Biochemist: The target is a YCII-related domain-containing protein from Harpellales: MGEKTKKMFIAFIRDYTDSECLSRRMASLKPHLADVKKLMKSKVFHSGSVMLNDEGKLCGSIIYLNADSEQEVREIIEKDMFYKNNVWDKDSIIIQKVAIPRL

The starting nanobody, numbered sequentially along its chain, is: QVQLQESGGGLEQPGGSLRLSCATSGVTIYLYDMGWYRQAPGKQRELVATFSWDLDTKYADFVEGRFTISRDNAKNTVYLQMNGLRPEDTAVYYCHAKDPFYIGRPGKDYWGQGTQVTVSS

Structure prediction before any mutation:
Amino acid sequence: MGEKTKKMFIAFIRDYTDSECLSRRMASLKPHLADVKKLMKSKVFHSGSVMLNDEGKLCGSIIYLNADSEQEVREIIEKDMFYKNNVWDKDSIIIQKVAIPRL
Amino acid sequence: QVQLQESGGGLEQPGGSLRLSCATSGVTIYLYDMGWYRQAPGKQRELVATFSWDLDTKYADFVEGRFTISRDNAKNTVYLQMNGLRPEDTAVYYCHAKDPFYIGRPGKDYWGQGTQVTVSS
Repeated sequence: MGEKTKKMFIAFIRDYTDSECLSRRMASLKPHLADVKKLMKSKVFHSGSVMLNDEGKLCGSIIYLNADSEQEVREIIEKDMFYKNNVWDKDSIIIQKVAIPRL
Repeated sequence: QVQLQESGGGLEQPGGSLRLSCATSGVTIYLYDMGWYRQAPGKQRELVATFSWDLDTKYADFVEGRFTISRDNAKNTVYLQMNGLRPEDTAVYYCHAKDPFYIGRPGKDYWGQGTQVTVSS
């Protein structure tokens, strides 16, 4: 009996838009990246991008995660220092199951 | 259009201090690896300090704790605080930006025109 293949999810997350959000993001960046590295090692984190607005400024995150369920993805997001420190707008989180085509 | 413009150079005595500024436009500096390089006449350009997008800082060995790189994200400006100046610090100092998010295109480095620092002997 082979192991179950994990599903793939995208999380599309906007930052809060207040003038202090960038400050909170910079203060949270090192612990956020430390968590990402752990998730890469465990093969949970697949890939990600920063979102940029038309002015070329940070406005969010897009991350691809290997997980068993949408609930697991929400738990991962809610542990992230960007979530805890109000960098990520908690009402903006969109999680969608996806498949990445081979090209 | 990306522009890096250095200022704050000048003539100083040994042991003195200068603060260099790099005003930027066309880049969002917290998305770049920012740095200071220097070049003395007849020498190769050499790294002085870097401040990476992920908040890591590095200094050349010859800095010996005398210089500090910093940035002000709101002003889109990078600084080099230079203390304990020595005659061998005499050089043109260049601001540098490197795009660490390069994917699928040639690497893009940006340089300022430089600011002269002269420390009397």

Where do they meet?

Structural biologist: On a largely hydrophobic patch of helix, strand and loop. In the binder's CDR1, Thr28 hydrogen-bonds to the target's Gly56 backbone. Tyr30 lies against target Leu22, Met26 and Leu58 and hydrogen-bonds to the Leu58 backbone, while Leu31 touches target Leu52 and Leu58. In CDR2, Trp53 meets target Leu33, and Leu55 covers target Met26, Leu29 and Lys30. All structures and binding effects here are computed, not measured. The reference is the best design so far.

Biochemist: Is the nanobody with L55G predicted to bind better?

Structural biologist: No, far worse. Glycine has no side chain to cover target Met26, Leu29 and Lys30, and no reliable binding mode emerges. The leucine probably anchors CDR2 on the helix.

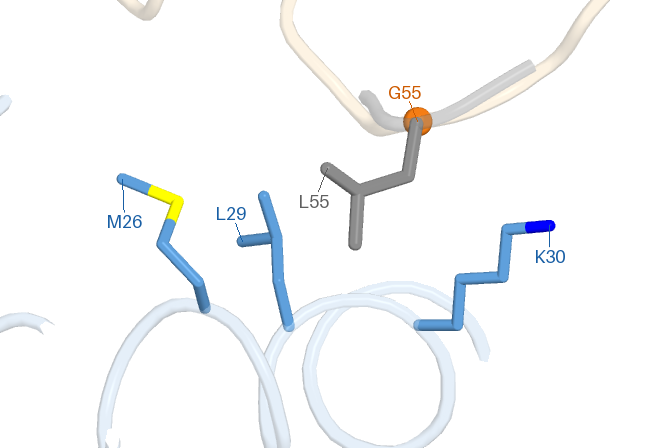
L55G beside target Met26, Leu29 and Lys30, with the old side chain gray, the new residue orange and the target blue. Each close-up shows one of several predicted models, with close polar atoms joined by dashes; the description keeps to bonds found in a majority of the models.

Biochemist: Is Y30L/D54W an improvement or a regression?

Structural biologist: A large predicted regression, leaving the binder's placement uncertain. Leucine lacks Tyr30's ring and hydroxyl, and tryptophan adds bulk where Asp54 only grazed target Leu29, Lys30 and Leu33. Either could be responsible.

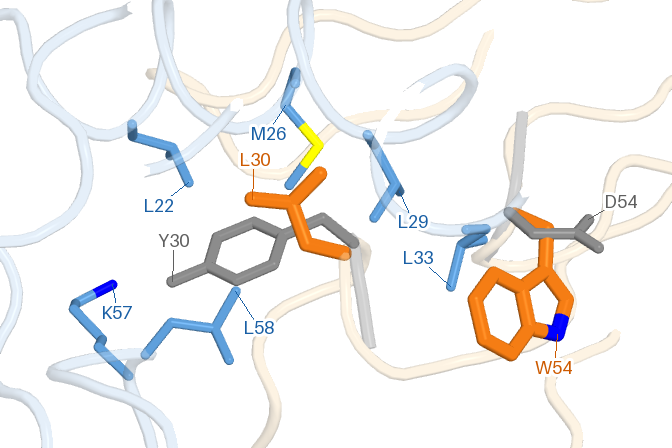
Y30L/D54W laid onto the reference pose, near target Leu22, Met26, Leu29, Leu33 and Leu58.

Biochemist: How would L31Y change the interaction?

Structural biologist: It is predicted to weaken it greatly, and the complex cannot be modelled with confidence. Leu31's place against target Leu52 and Leu58 may not accommodate an aromatic ring.

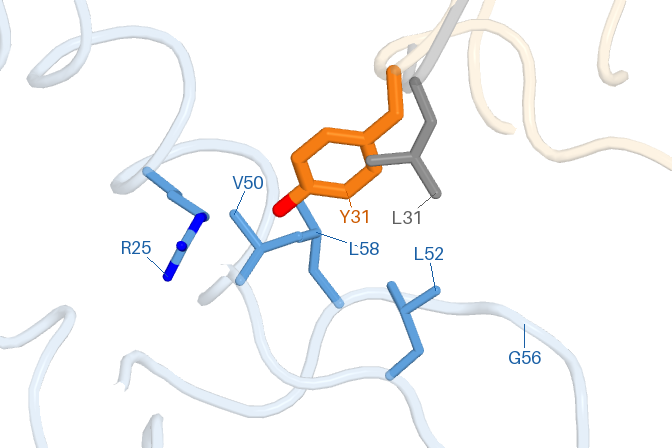
L31Y laid onto the reference pose, near target Val50, Leu52 and Leu58.

Biochemist: Does Y32K/K108E lose or gain affinity?

Structural biologist: It gains predicted affinity and becomes the reference. Neither position touches the target consistently, before or after, and binder Leu31 even loses target Leu52, so the contacts don't explain the gain.

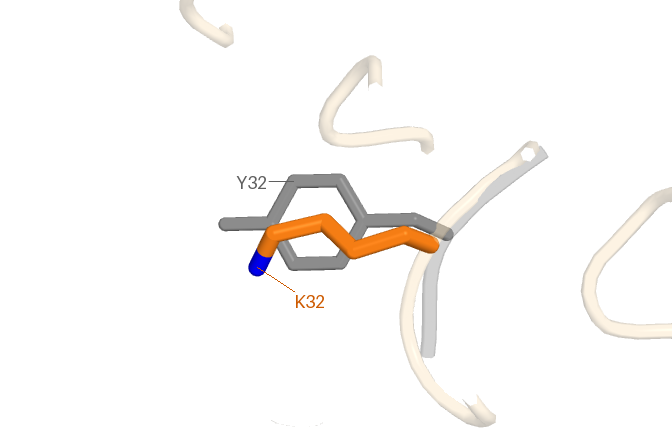
Y32K, with no target residue close enough to draw.

Biochemist: Is T28S/Y30I/L55M favourable for binding?

Structural biologist: Strongly unfavourable in the prediction, with no dependable docking. It alters the binder's link to target Gly56 and both side chains around target Met26 at once, so no single mutation can be blamed.

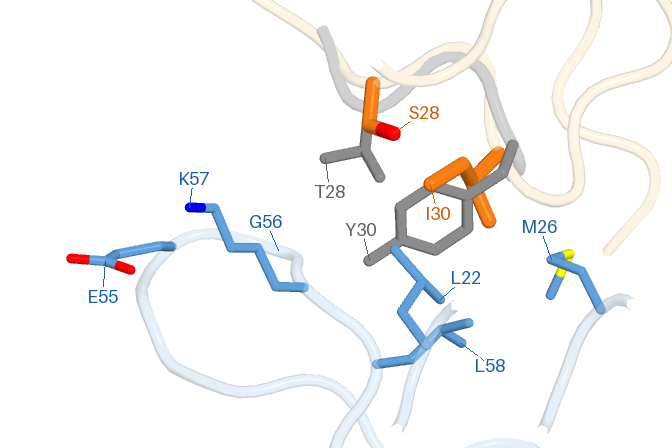
T28S and Y30I, with target Leu22, Met26, Gly56 and Leu58.

Biochemist: Is P100A predicted to be the better binder?

Structural biologist: Yes, and it is the new reference. Neither proline nor alanine keeps a target contact, but neighbouring Phe101 now rests on target Val50, and binder Leu31 regains target Leu52. Removing proline's constraint may let CDR3 settle against the strand.

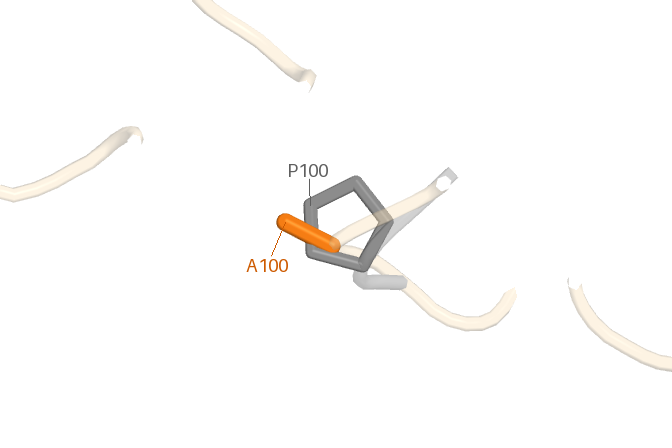
P100A, with no target residue within drawing range.

Biochemist: Does T28D/F101L improve on that or regress?

Structural biologist: It regresses sharply in the model. Binder Asp28 trades the Gly56 hydrogen bond for a salt bridge with target Lys57, but Leu101 hardly reaches target Val50. Binder Leu31 also loses target Leu52, and Leu55 loses target Met26. The ion pair apparently cannot offset the lost hydrophobic contact.

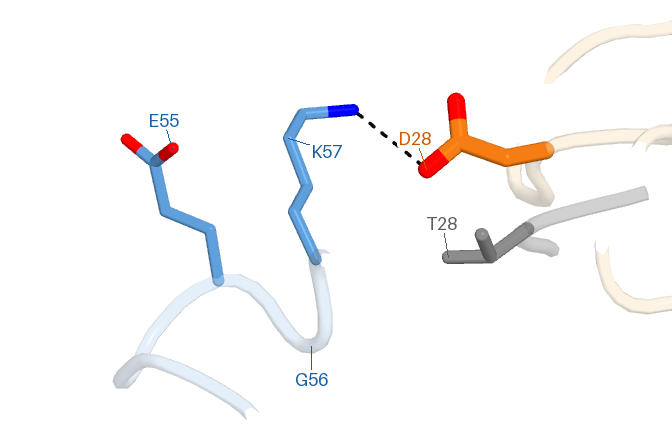
T28D beside target Glu55, Gly56 and Lys57.

Biochemist: What would Y30F/K32Y do to the interaction?

Structural biologist: Weaken it greatly, by prediction. Binder Phe30 keeps target Met26 and Leu58 and exchanges Leu22 for Leu29, but the backbone hydrogen bond goes. Binder Leu55 gains a backbone hydrogen bond to target Lys30 yet loses Met26, while Thr28 loses target Gly56 and Leu31 loses target Leu58. The missing hydroxyl may matter, though K32Y, still without steady contacts, also undoes part of an earlier improving pair.

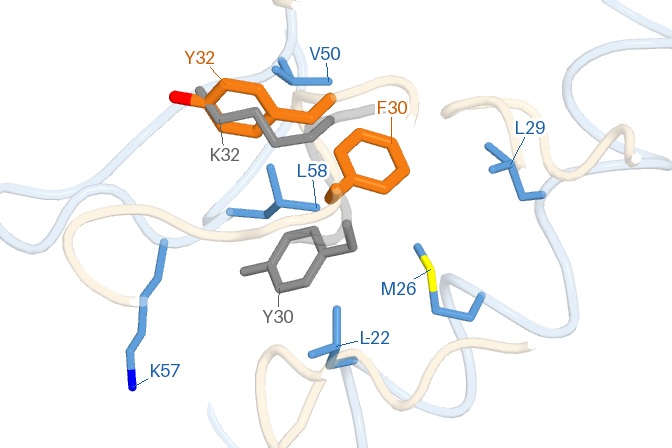
Y30F/K32Y, with target Leu22, Met26, Leu29 and Leu58.

Biochemist: Is affinity lost or gained with Y30S?

Structural biologist: Lost, the prediction says. Serine only brushes target Met26 and Leu58, giving up Leu22 and the hydrogen bond. Binder Asn73 picks up target Met26 as Leu55 lets go of it. A hydroxyl without tyrosine's ring and reach seems insufficient.

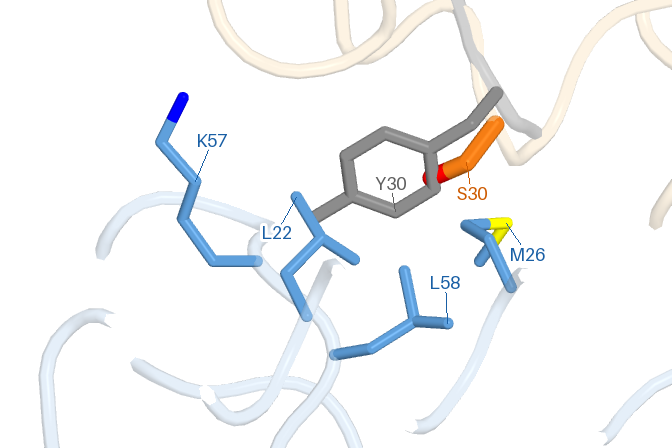
Y30S near target Leu22, Met26 and Leu58.

Biochemist: Is the binder's T57K/G104V pair favourable or unfavourable?

Structural biologist: Unfavourable, as modelled. Neither position has a lasting target contact in either design, so the contacts offer no reason.

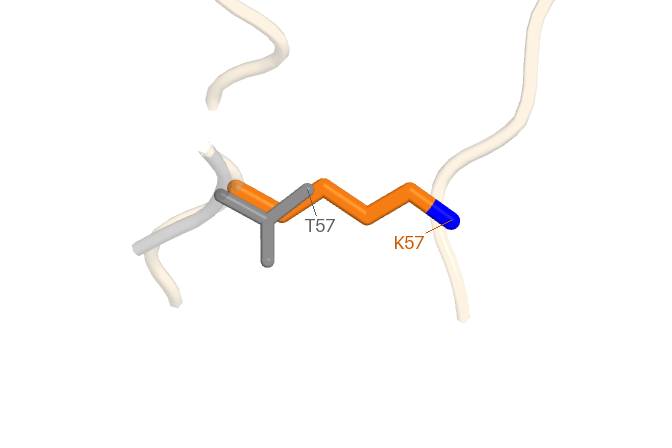
Binder mutation T57K, with no target residue near enough to show.

Biochemist: Should Y30R/L55F/F101I bind better than the reference?

Structural biologist: No, it is predicted to be far worse, with no trustworthy arrangement. Arginine brings charge to target Leu22, Met26 and Leu58, while the side chains facing the target's Leu29 and Val50 change shape. Their effects can't be separated.

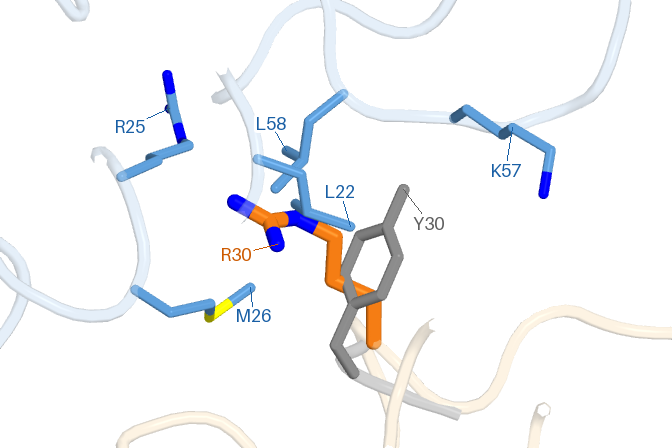
Y30R laid onto the reference pose, near target Leu22, Arg25, Met26 and Leu58.

Biochemist: Is Y30F/W53F/L55N a step forward or back?

Structural biologist: A long step back in predicted binding. Binder Phe30 retains tyrosine's packing but not its hydrogen bond. Phe53 leaves target Leu33 and only skims Leu29, and Asn55 swaps leucine's packing for a hydrogen bond to the target's Met26 backbone. Binder Asp54 moves against target Leu29 and Leu33, and Leu31 loses target Leu58. Polar groups are probably poor cover for this helix.

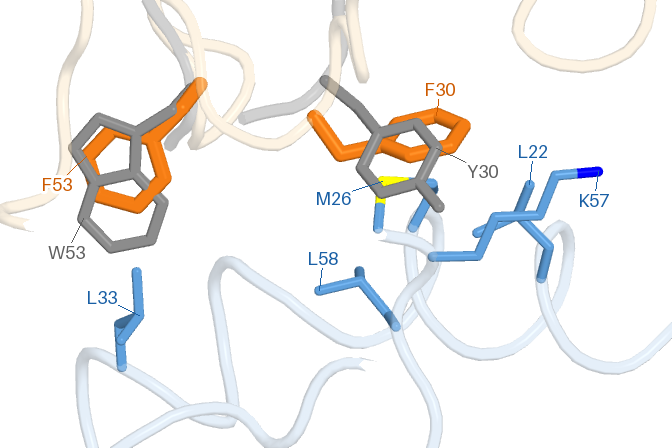
Y30F and W53F, with target Leu22, Met26, Leu33 and Leu58.

Biochemist: How would D54T affect the interaction?

Structural biologist: It likely wouldn't change predicted binding, so the reference stays. Threonine sits against target Leu33, which aspartate only grazed, and binder Asp56 forms a salt bridge with target Lys30. But binder Leu55 loses that lysine, so the changes may cancel.

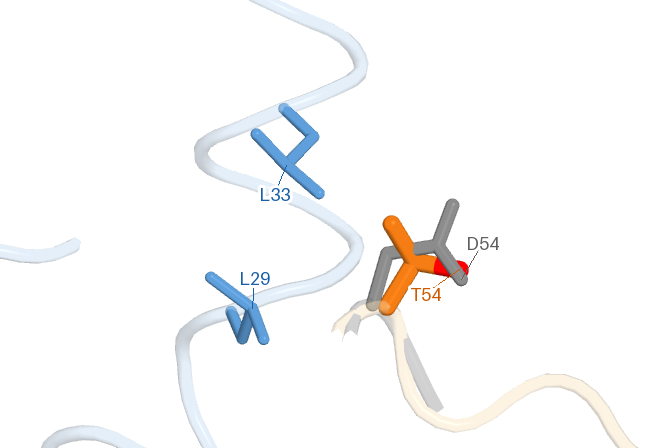
D54T beside target Leu29 and Leu33.

Biochemist: Does T28Q/I29V/S52G lose or gain affinity?

Structural biologist: It gains in the prediction, and all three mutations are carried forward. Binder Gln28 lies along target Lys57, replacing threonine's hydrogen bond to Gly56. Binder positions 29 and 52 make no steady contact either way. They might adjust the loops, so glutamine can't take sole credit.

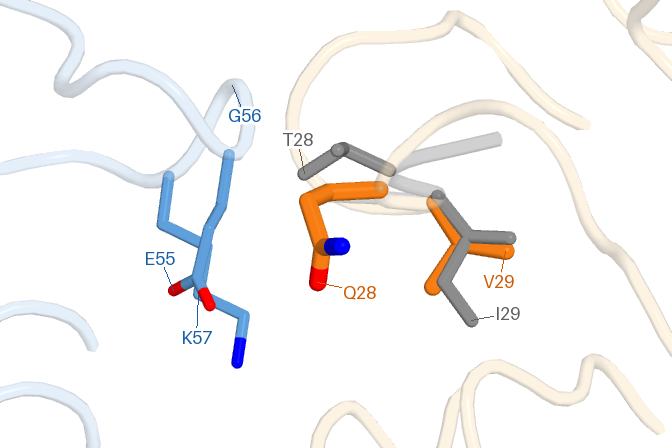
T28Q and I29V, with target Glu55, Gly56 and Lys57.

Biochemist: Is L31I favourable?

Structural biologist: It is computed to be highly unfavourable, and the binding mode becomes uncertain. Isoleucine is as large and hydrophobic as leucine but branches nearer the backbone, which suggests that shape matters against target Leu52 and Leu58.

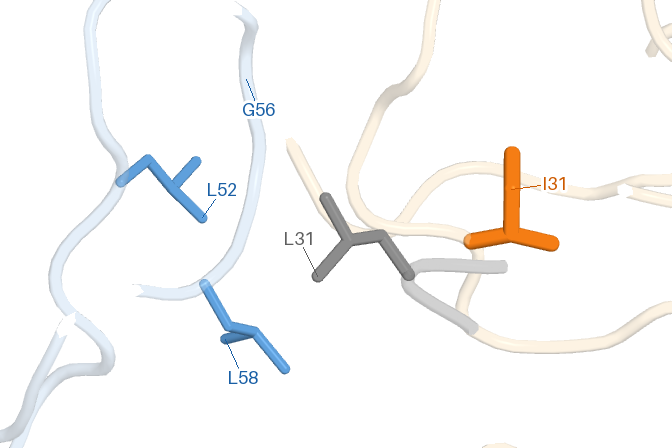
L31I laid onto the reference pose, near target Leu52, Gly56 and Leu58.

Biochemist: Is D109E predicted to bind better?

Structural biologist: No, comparably, and it isn't kept. This CDR3 residue retains its charge and has no persistent target contact in either form.

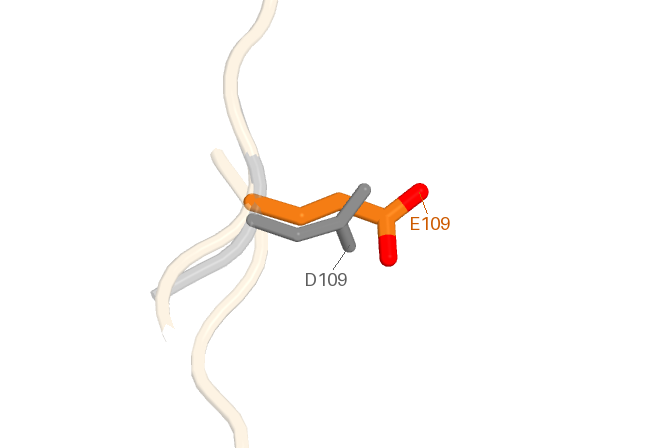
D109E, with no target residue close enough to appear.

Biochemist: Is L31K an improvement or a regression?

Structural biologist: A large predicted regression. Lysine hydrogen-bonds to the target's Gly56 backbone but gives up Leu52 and Leu58, and binder Tyr30 loses its hydrogen bond to target Leu58. A flexible, charged chain seems a poor match for those leucines.

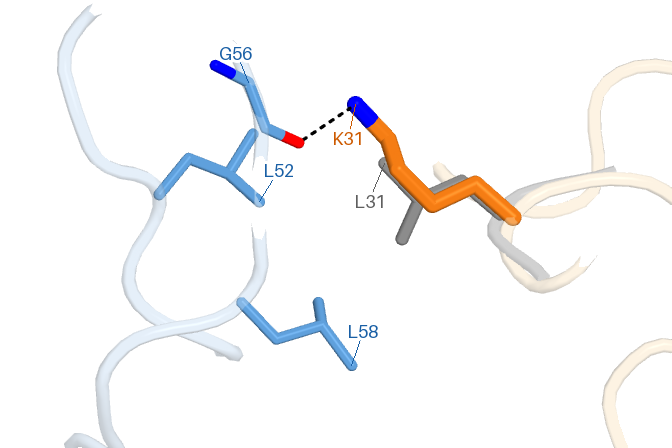
L31K beside target Leu52, Gly56 and Leu58.

Biochemist: Which design comes out best overall?

Structural biologist: The one carrying T28Q/I29V/Y32K/S52G/P100A/K108E. It has a confidently modelled interface and is predicted to bind far better than the start: QVQLQESGGGLEQPGGSLRLSCATSGVQVYLKDMGWYRQAPGKQRELVATFGWDLDTKYADFVEGRFTISRDNAKNTVYLQMNGLRPEDTAVYYCHAKDAFYIGRPGEDYWGQGTQVTVSS

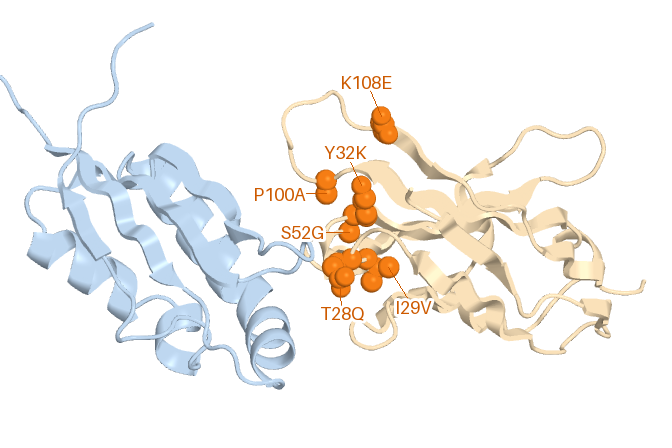
The final complex, with the target pale blue, the binder pale orange and side chains that differ from the start as orange spheres.

Biochemist: So what does this target want from a binder?

Structural biologist: The predictions favour well-fitted hydrophobic side chains. Binder position 30 suits tyrosine, which covers target Leu22, Met26 and Leu58 and hydrogen-bonds to the Leu58 backbone. Position 31 suits leucine against target Leu52 and Leu58, with tyrosine, isoleucine and lysine each faring far worse. Binder Leu55 covers target Met26, Leu29 and Lys30. Trp53 on target Leu33 and Phe101 on target Val50 complete the core, though neither was changed alone.

Around that core, the predictions favour alanine over proline at binder position 100. They also favour the mutation sets that brought Gln28 against target Lys57 and introduced Lys32 and Glu108, while binder positions 54 and 109 tolerate modest swaps. They argue against shrinking, reshaping or charging the core residues, and against trading their hydrophobic contacts for a new hydrogen bond or salt bridge.